The starting design is a 63-residue minibinder against a bacterial FMN reductase.

Target sequence: MKIIGLSGSIAGNKTRIAVNYTLKKIKELSPEMEVELVDLADYNMEFSDGRDYRDYTGDTKKLIEKLIQADAYVIGTPTYQSSIPGVLKNVFDLLPVDSFKDKVISIISTAGSEKHYLSAEYQLKPILYYMKAIVVPKYVFLEDKHYRAGEIVADEISFRLERLAQDTLDSIDSYKILLQRKEDSYDF

Starting design: GEREFKTLDEIVDFLIDELGIDDPQDQYYIYLEAVERSGYSMLTNKESGISEDTVREVAEEFR

Predicted starting complex, target first:
Amino acid sequence: MKIIGLSGSIAGNKTRIAVNYTLKKIKELSPEMEVELVDLADYNMEFSDGRDYRDYTGDTKKLIEKLIQADAYVIGTPTYQSSIPGVLKNVFDLLPVDSFKDKVISIISTAGSEKHYLSAEYQLKPILYYMKAIVVPKYVFLEDKHYRAGEIVADEISFRLERLAQDTLDSIDSYKILLQRKEDSYDF
Amino acid sequence: GEREFKTLDEIVDFLIDELGIDDPQDQYYIYLEAVERSGYSMLTNKESGISEDTVREVAEEFR
Repeated sequence: MKIIGLSGSIAGNKTRIAVNYTLKKIKELSPEMEVELVDLADYNMEFSDGRDYRDYTGDTKKLIEKLIQADAYVIGTPTYQSSIPGVLKNVFDLLPVDSFKDKVISIISTAGSEKHYLSAEYQLKPILYYMKAIVVPKYVFLEDKHYRAGEIVADEISFRLERLAQDTLDSIDSYKILLQRKEDSYDF
Repeated sequence: GEREFKTLDEIVDFLIDELGIDDPQDQYYIYLEAVERSGYSMLTNKESGISEDTVREVAEEFR
């Protein structure tokens, strides 16, 4: 079972920090889980032109191949112009539409101020629902004030990220039961 | 009814057998909303359950 934490920012490190913190808590709660941080800032991505991802080369193909292999995701997104960054939207444009089908996704949202706390609800979740993901309903929202010197320093935020890690694992376990019941109903 | 469900399997049996809801994604979201409204988790609170009326109400809203 592999969980990828996807950091959807290429500027700064706040989104990456929150995603990585959550992955570490997932690993602590479930030591058998394979976790990997994937940071978009480490990739030189091409814009989607509607072709199949296999027709690309380099970082574009490598990133999409890596993402497809995961069984679940923690997606972190900053807020750019009241929405997700174009670079993150581009990753979704490159993925096959059913790449997230029946896979659990939890969300971390970062912004400069609390005014954007609903951005993930209205701008990210609809994309994930369209791609048939199993979205963990409660996400964690972080602001600049929750960090100091590259670290999360607000205890209430750390607690919420730890809860998100547990919610991610609980959703994986619960949804597996539902899928198994459906497969069993086919008399396989 | 006044029936209470104490396990995920009981709720899913009800959704399938009595309401005809057999899609796993619909079942997942109905289950989570019913748990939230009841203030309980089937994973952590085994002494109480979720009422049939709550599950039925949530399922109707998802339909």

The binder's first helix lays Leu8 and Val12 against a helical stretch of the target around Leu178, while Asp9 and Asp13 form salt bridges with the target's Arg181. Asp22, in a binder loop, pairs with the target's Lys182. The second helix places Pro24 and Tyr28 near the target's Tyr175 and Leu178, and sets Gln25, Tyr29, Leu32 and Glu36 along the target loop from Lys132 to Lys138. All structures and changes in binding described here come from computation, not experiment.

## Candidate 1: L43F

In the L43F variant, predicted recognition of the target equals that of the starting design. Neither leucine nor phenylalanine makes lasting target contact from this loop position, and the mutation is not kept.

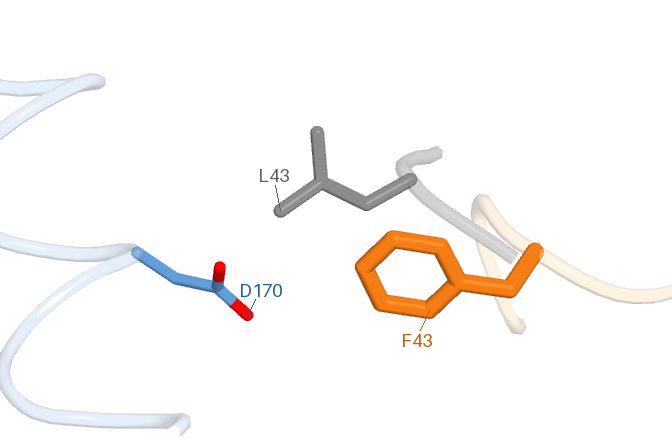
L43F near the target's Asp170, with the old binder overlaid on the new pose, the old side chain gray, the new one orange and target residues blue. Each close-up shows one of several predicted models, with close polar atoms joined by dashes; the description keeps to bonds found in a majority of the models.

## Candidate 2: Y29N

The Y29N variant is dropped, as it is predicted to bind worse. Like tyrosine, asparagine rests on the target's Tyr129 and hydrogen-bonds to the backbone of Ala133 and Val135, and it also touches Ile134. Elsewhere, despite added packing by the binder's Glu36 and Phe62, Gln25 and Tyr28 lose hydrogen bonds to the target's Lys132 and Ser171. The shorter side chain may reach the loop only by shifting its neighbours.

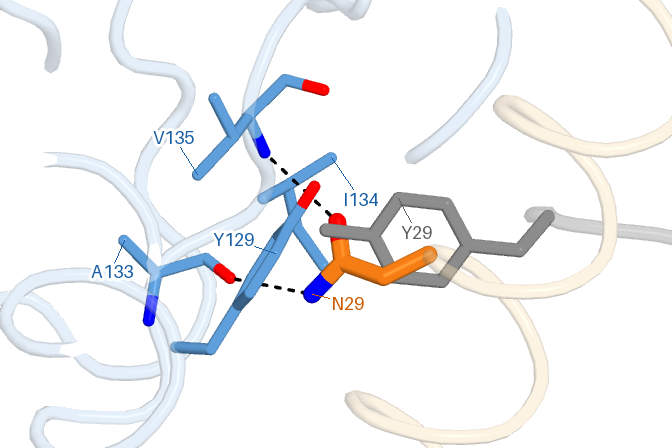
Y29N with the target's Tyr129, Ala133, Ile134 and Val135.

## Candidate 3: Y29W

With Y29W in place, modelled binding is weaker than for the current lead. Tryptophan keeps neither the packing on the target's Tyr129 nor the hydrogen bonds to the loop backbone. An aromatic ring alone is apparently insufficient, and Tyr29 stays.

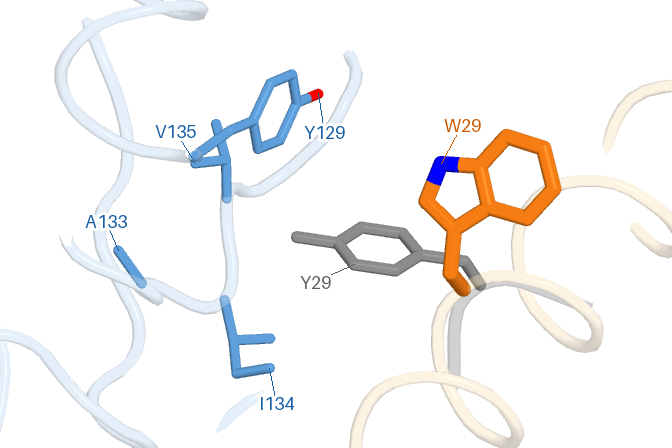
Y29W beside target residues Tyr129 and Ala133 to Val135.

## Candidate 4: D22A

The D22A variant's computed affinity is maintained. Alanine gives up both the salt bridge and the backbone hydrogen bond to the target's Lys182, and only grazes that residue. This pairing seems to contribute little, but with no gain the lead keeps Asp22.

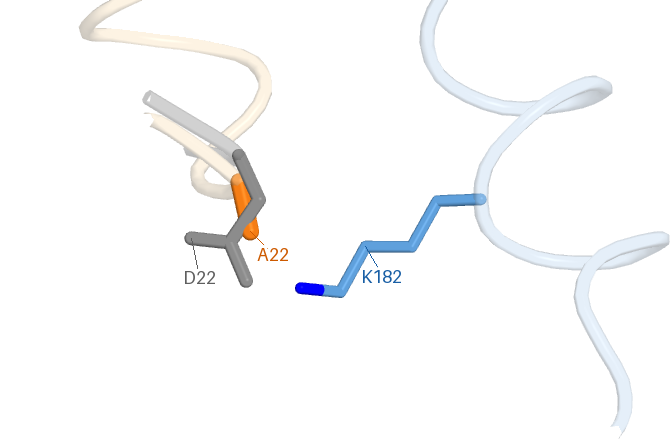
D22A and the target's Lys182.

## Candidate 5: V12A

Once V12A is introduced, the predicted interaction strengthens. Valine in the first helix contacts the target's Leu178 and Arg181, whereas alanine contacts only Arg181. Lost packing does not itself explain a gain, although alanine suits a helix better and may let the surfaces settle together. This candidate becomes the current lead.

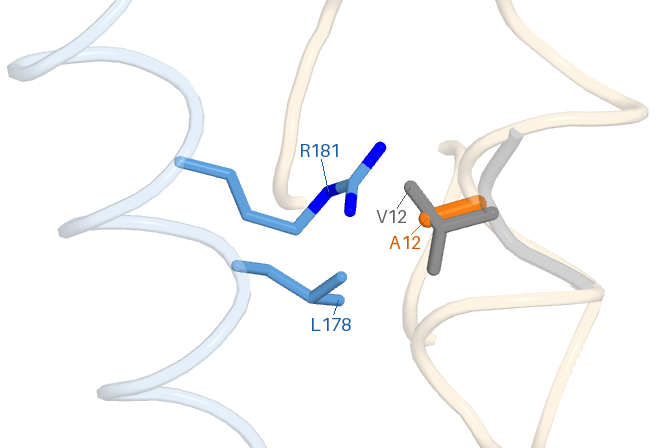
V12A with the target's Leu178 and Arg181.

## Candidate 6: L8N

In the L8N variant, predicted recognition is far poorer than in the current lead. Leucine in the first helix covers the target's Ser174, Ile177 and Leu178, while asparagine merely brushes Ser174. A polar amide is probably a poor partner for this largely nonpolar patch, and Leu8 is retained.

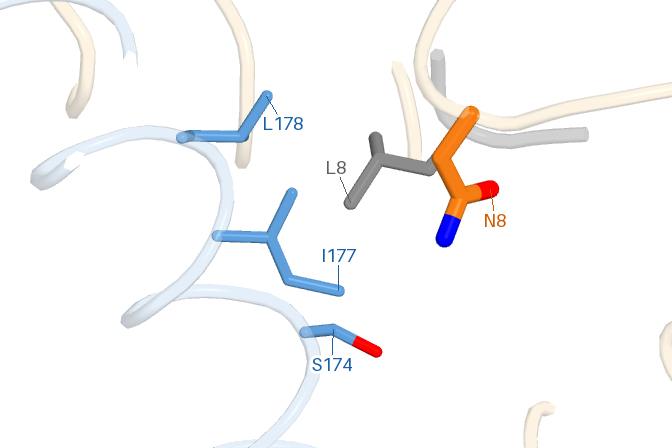
L8N facing the target's Ser174, Ile177 and Leu178.

## Candidate 7: P24K

The P24K variant is dropped, with much worse predicted binding. Proline, early in the second helix, nestles against the target's Tyr175, Leu178, Leu179 and Lys182. With lysine, the binder cannot be placed reliably, so no new contacts can be assigned. A long, charged chain plausibly fits badly where a compact ring sat.

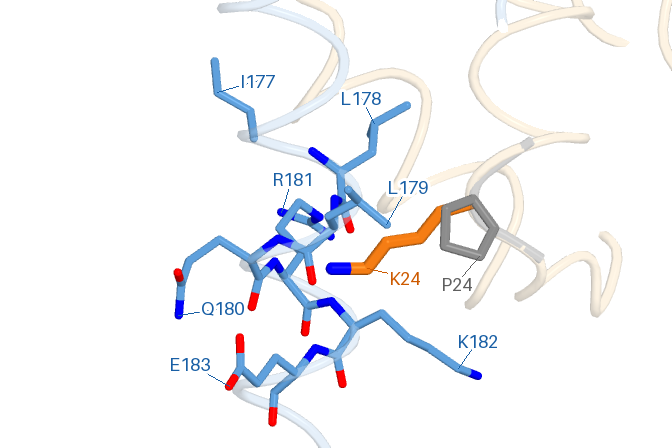
P24K overlaid on the earlier design's pose, with target residues Ile177 to Glu183.

## Candidate 8: I16L

With I16L in place, computed binding is about the same as for the current lead. Isoleucine in the first helix only skims the target's Arg181, and leucine has no persistent contact. The position appears peripheral, and the lead is unchanged.

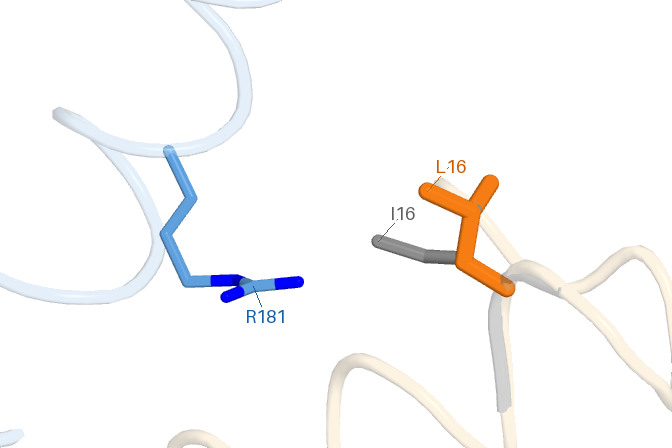
I16L near the target's Arg181.

## Candidate 9: E36L

The E36L variant's predicted affinity decreases. In the current lead, Glu36 makes only slight contact with the target's Lys138. Leucine makes no stable contact, and the binder's Met42 also comes away from the target's Asp170. An acidic group may help by attracting the lysine even without a steady salt bridge, and Glu36 is kept.

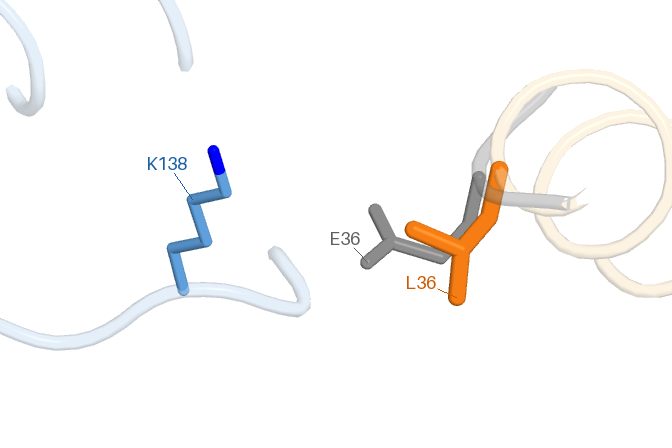
E36L and the target's Lys138.

## Candidate 10: Y28F

Once Y28F is introduced, the modelled interaction strengthens. Phenylalanine loses the hydrogen bond to the target's Ser171 but preserves the ring's packing against Ile134, Ser171, Ser174, Tyr175 and Leu178. The binder's Gln27 also gains contact with Leu178. Burying the hydroxyl in this largely hydrophobic site may cost more than its hydrogen bond repays. The current lead now carries V12A and Y28F.

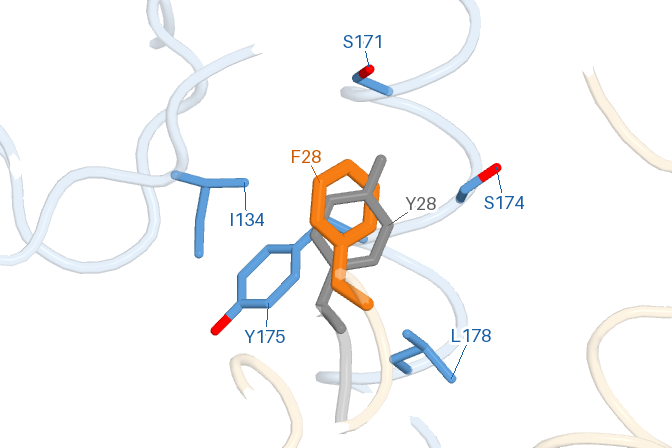
Y28F among the target's Ile134, Ser171, Ser174, Tyr175 and Leu178.

## Candidate 11: P24E

In the P24E variant, predicted recognition is far poorer than in the current lead. Glutamate still touches the target's Tyr175 and Leu179, but loses proline's contact with Leu178 and brings negative charge close to Asp102. It forms a salt bridge with Lys182, while the binder's Asp22 loses its own. As with lysine, the loss of a compact nonpolar ring is a likely cause, perhaps compounded here by repulsion. Pro24 stays.

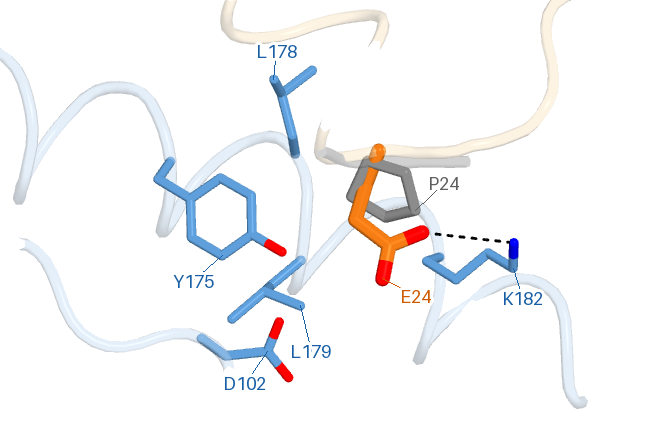
P24E with the target's Asp102, Tyr175, Leu178, Leu179 and Lys182.

## Candidate 12: N45L

The N45L variant brings no predicted gain or loss. Neither side chain engages the target from this loop position. The binder's nearby Leu43 picks up contact with the target's Gln166 without evident benefit, and the mutation is not carried forward.

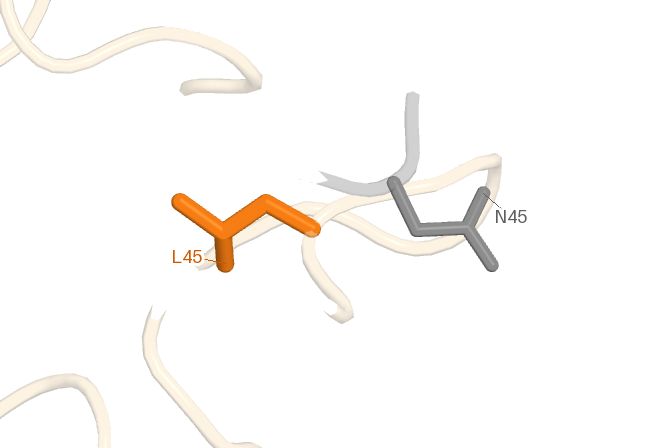
N45L, with no target residue close enough to draw.

## Candidate 13: Y29M

With Y29M in place, predicted binding is much weaker than for the current lead. Methionine lies against the target's Tyr129 and Ile134 but cannot replace tyrosine's hydrogen bond to the Val135 backbone. Although Glu36 gains contact with the target's Pro137, the binder's Leu8, Ala12 and Asp22 lose interactions with Ile177, Arg181 and Lys182, respectively. Taken with asparagine and tryptophan, this suggests that the site needs tyrosine's combination of reach, shape and hydrogen bonding, so Tyr29 remains.

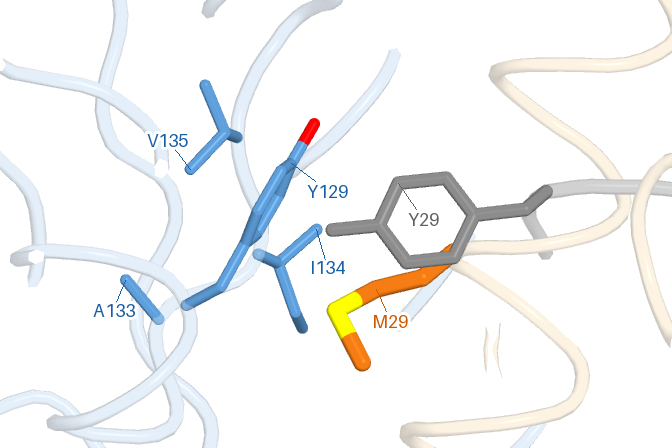
Y29M beside the target's Tyr129, Ala133, Ile134 and Val135.

## Candidate 14: Y31F

The Y31F variant's computed affinity is maintained. Either ring makes only glancing contact with the target's Ser174 from the second helix. Unlike the hydroxyl at position 28, this one seems to matter little, and the lead keeps Tyr31.

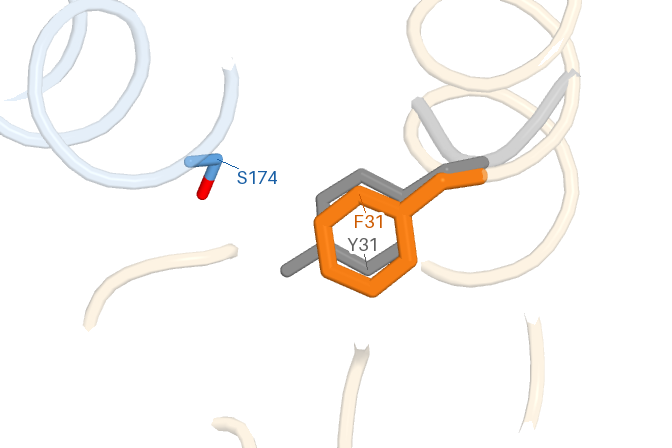
Y31F near the target's Ser174.

## Candidate 15: P24G

Once P24G is introduced, the predicted interaction weakens sharply. Glycine has no side chain to take over proline's packing on the target's Tyr175, Leu178, Leu179 and Lys182, and no dependable pose emerges. Charge therefore cannot explain every loss at this position. Proline, which is retained, probably both fills the site and stiffens the start of the helix.

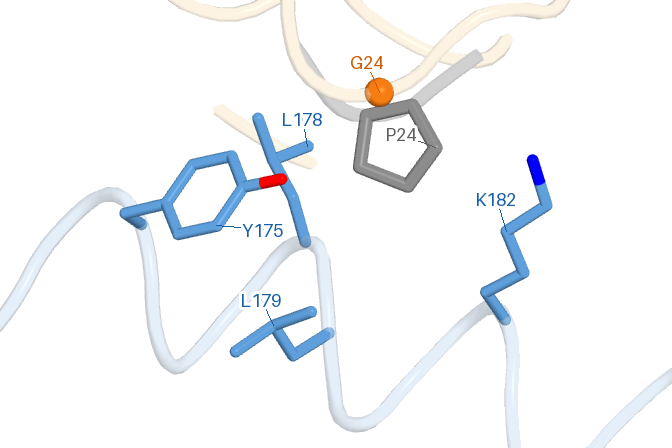
P24G with the target's Tyr175, Leu178, Leu179 and Lys182.

## Candidate 16: L43S

In the L43S variant, predicted recognition improves over the current lead. Leucine has no sustained target contact, whereas serine rests against the target's Gln166 and hydrogen-bonds through its backbone to Asp170. The binder's Phe28 loses contact with Leu178. Since bulky phenylalanine made no difference here earlier, a small polar residue may be what lets the loop approach this polar surface. L43S joins the current lead.

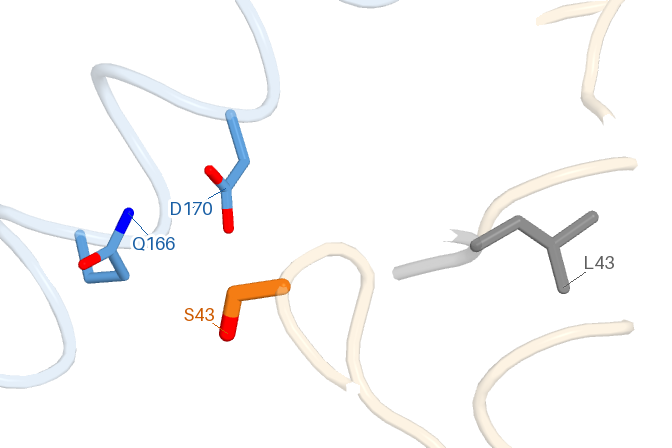
L43S with the target's Gln166 and Asp170, the old binder overlaid on the new pose.

## Candidate 17: T44E

The T44E variant offers neither gain nor loss in predicted binding. Neither threonine nor glutamate holds a target contact from this loop position. The binder's Gln25 loses its hydrogen bond to the target's Lys132 backbone at no apparent cost, and the mutation is not adopted.

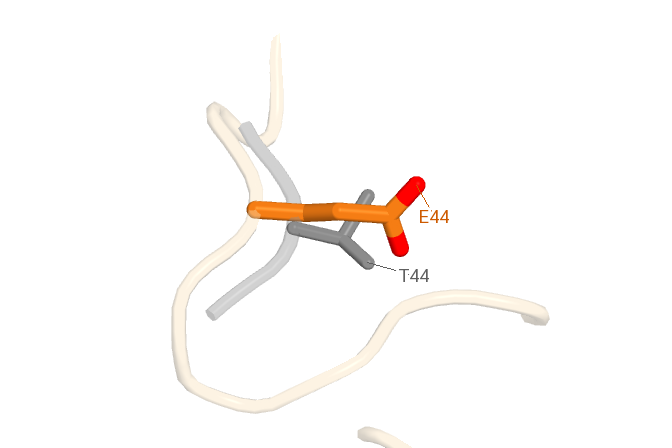
T44E, with no target residue near enough to be shown.

## The final design

The best design is candidate 16, which carries V12A, Y28F and L43S. It is predicted to bind far better than the starting design, and its interface is modelled with confidence.

Final sequence: GEREFKTLDEIADFLIDELGIDDPQDQFYIYLEAVERSGYSMSTNKESGISEDTVREVAEEFR

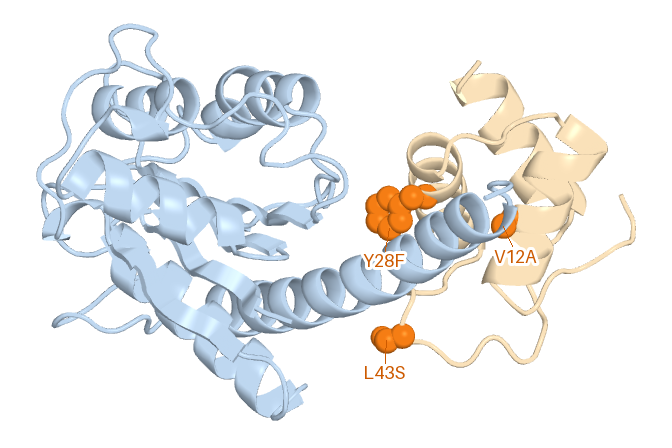
The whole final complex, with the target pale blue, the binder pale orange and side chains that differ from the start as orange spheres.

## What the target wants

The predictions favor nonpolar cover for the target's helical face around Tyr175, Ile177, Leu178 and Leu179. On the binder, this means leucine at position 8, proline at 24 and phenylalanine at 28, with a small alanine at 12 against the target's Arg181. The target loop is best met by Tyr29, which hydrogen-bonds to the Val135 backbone, and by an acidic residue at 36 near Lys138. A small polar serine is favored at 43, beside the target's Gln166 and Asp170.

The binder's Asp9 and Asp13 pair with the target's Arg181, and Gln25, Leu32 and Met42 add further contacts, but none of these was mutated, so their weight is untested. Binder positions 16, 22, 31, 44 and 45 tolerate the mutations tried without predicted gain. The predictions argue against a polar amide at 8, a charged residue or glycine at 24, asparagine, tryptophan or methionine at 29, and leucine in place of the acid at 36.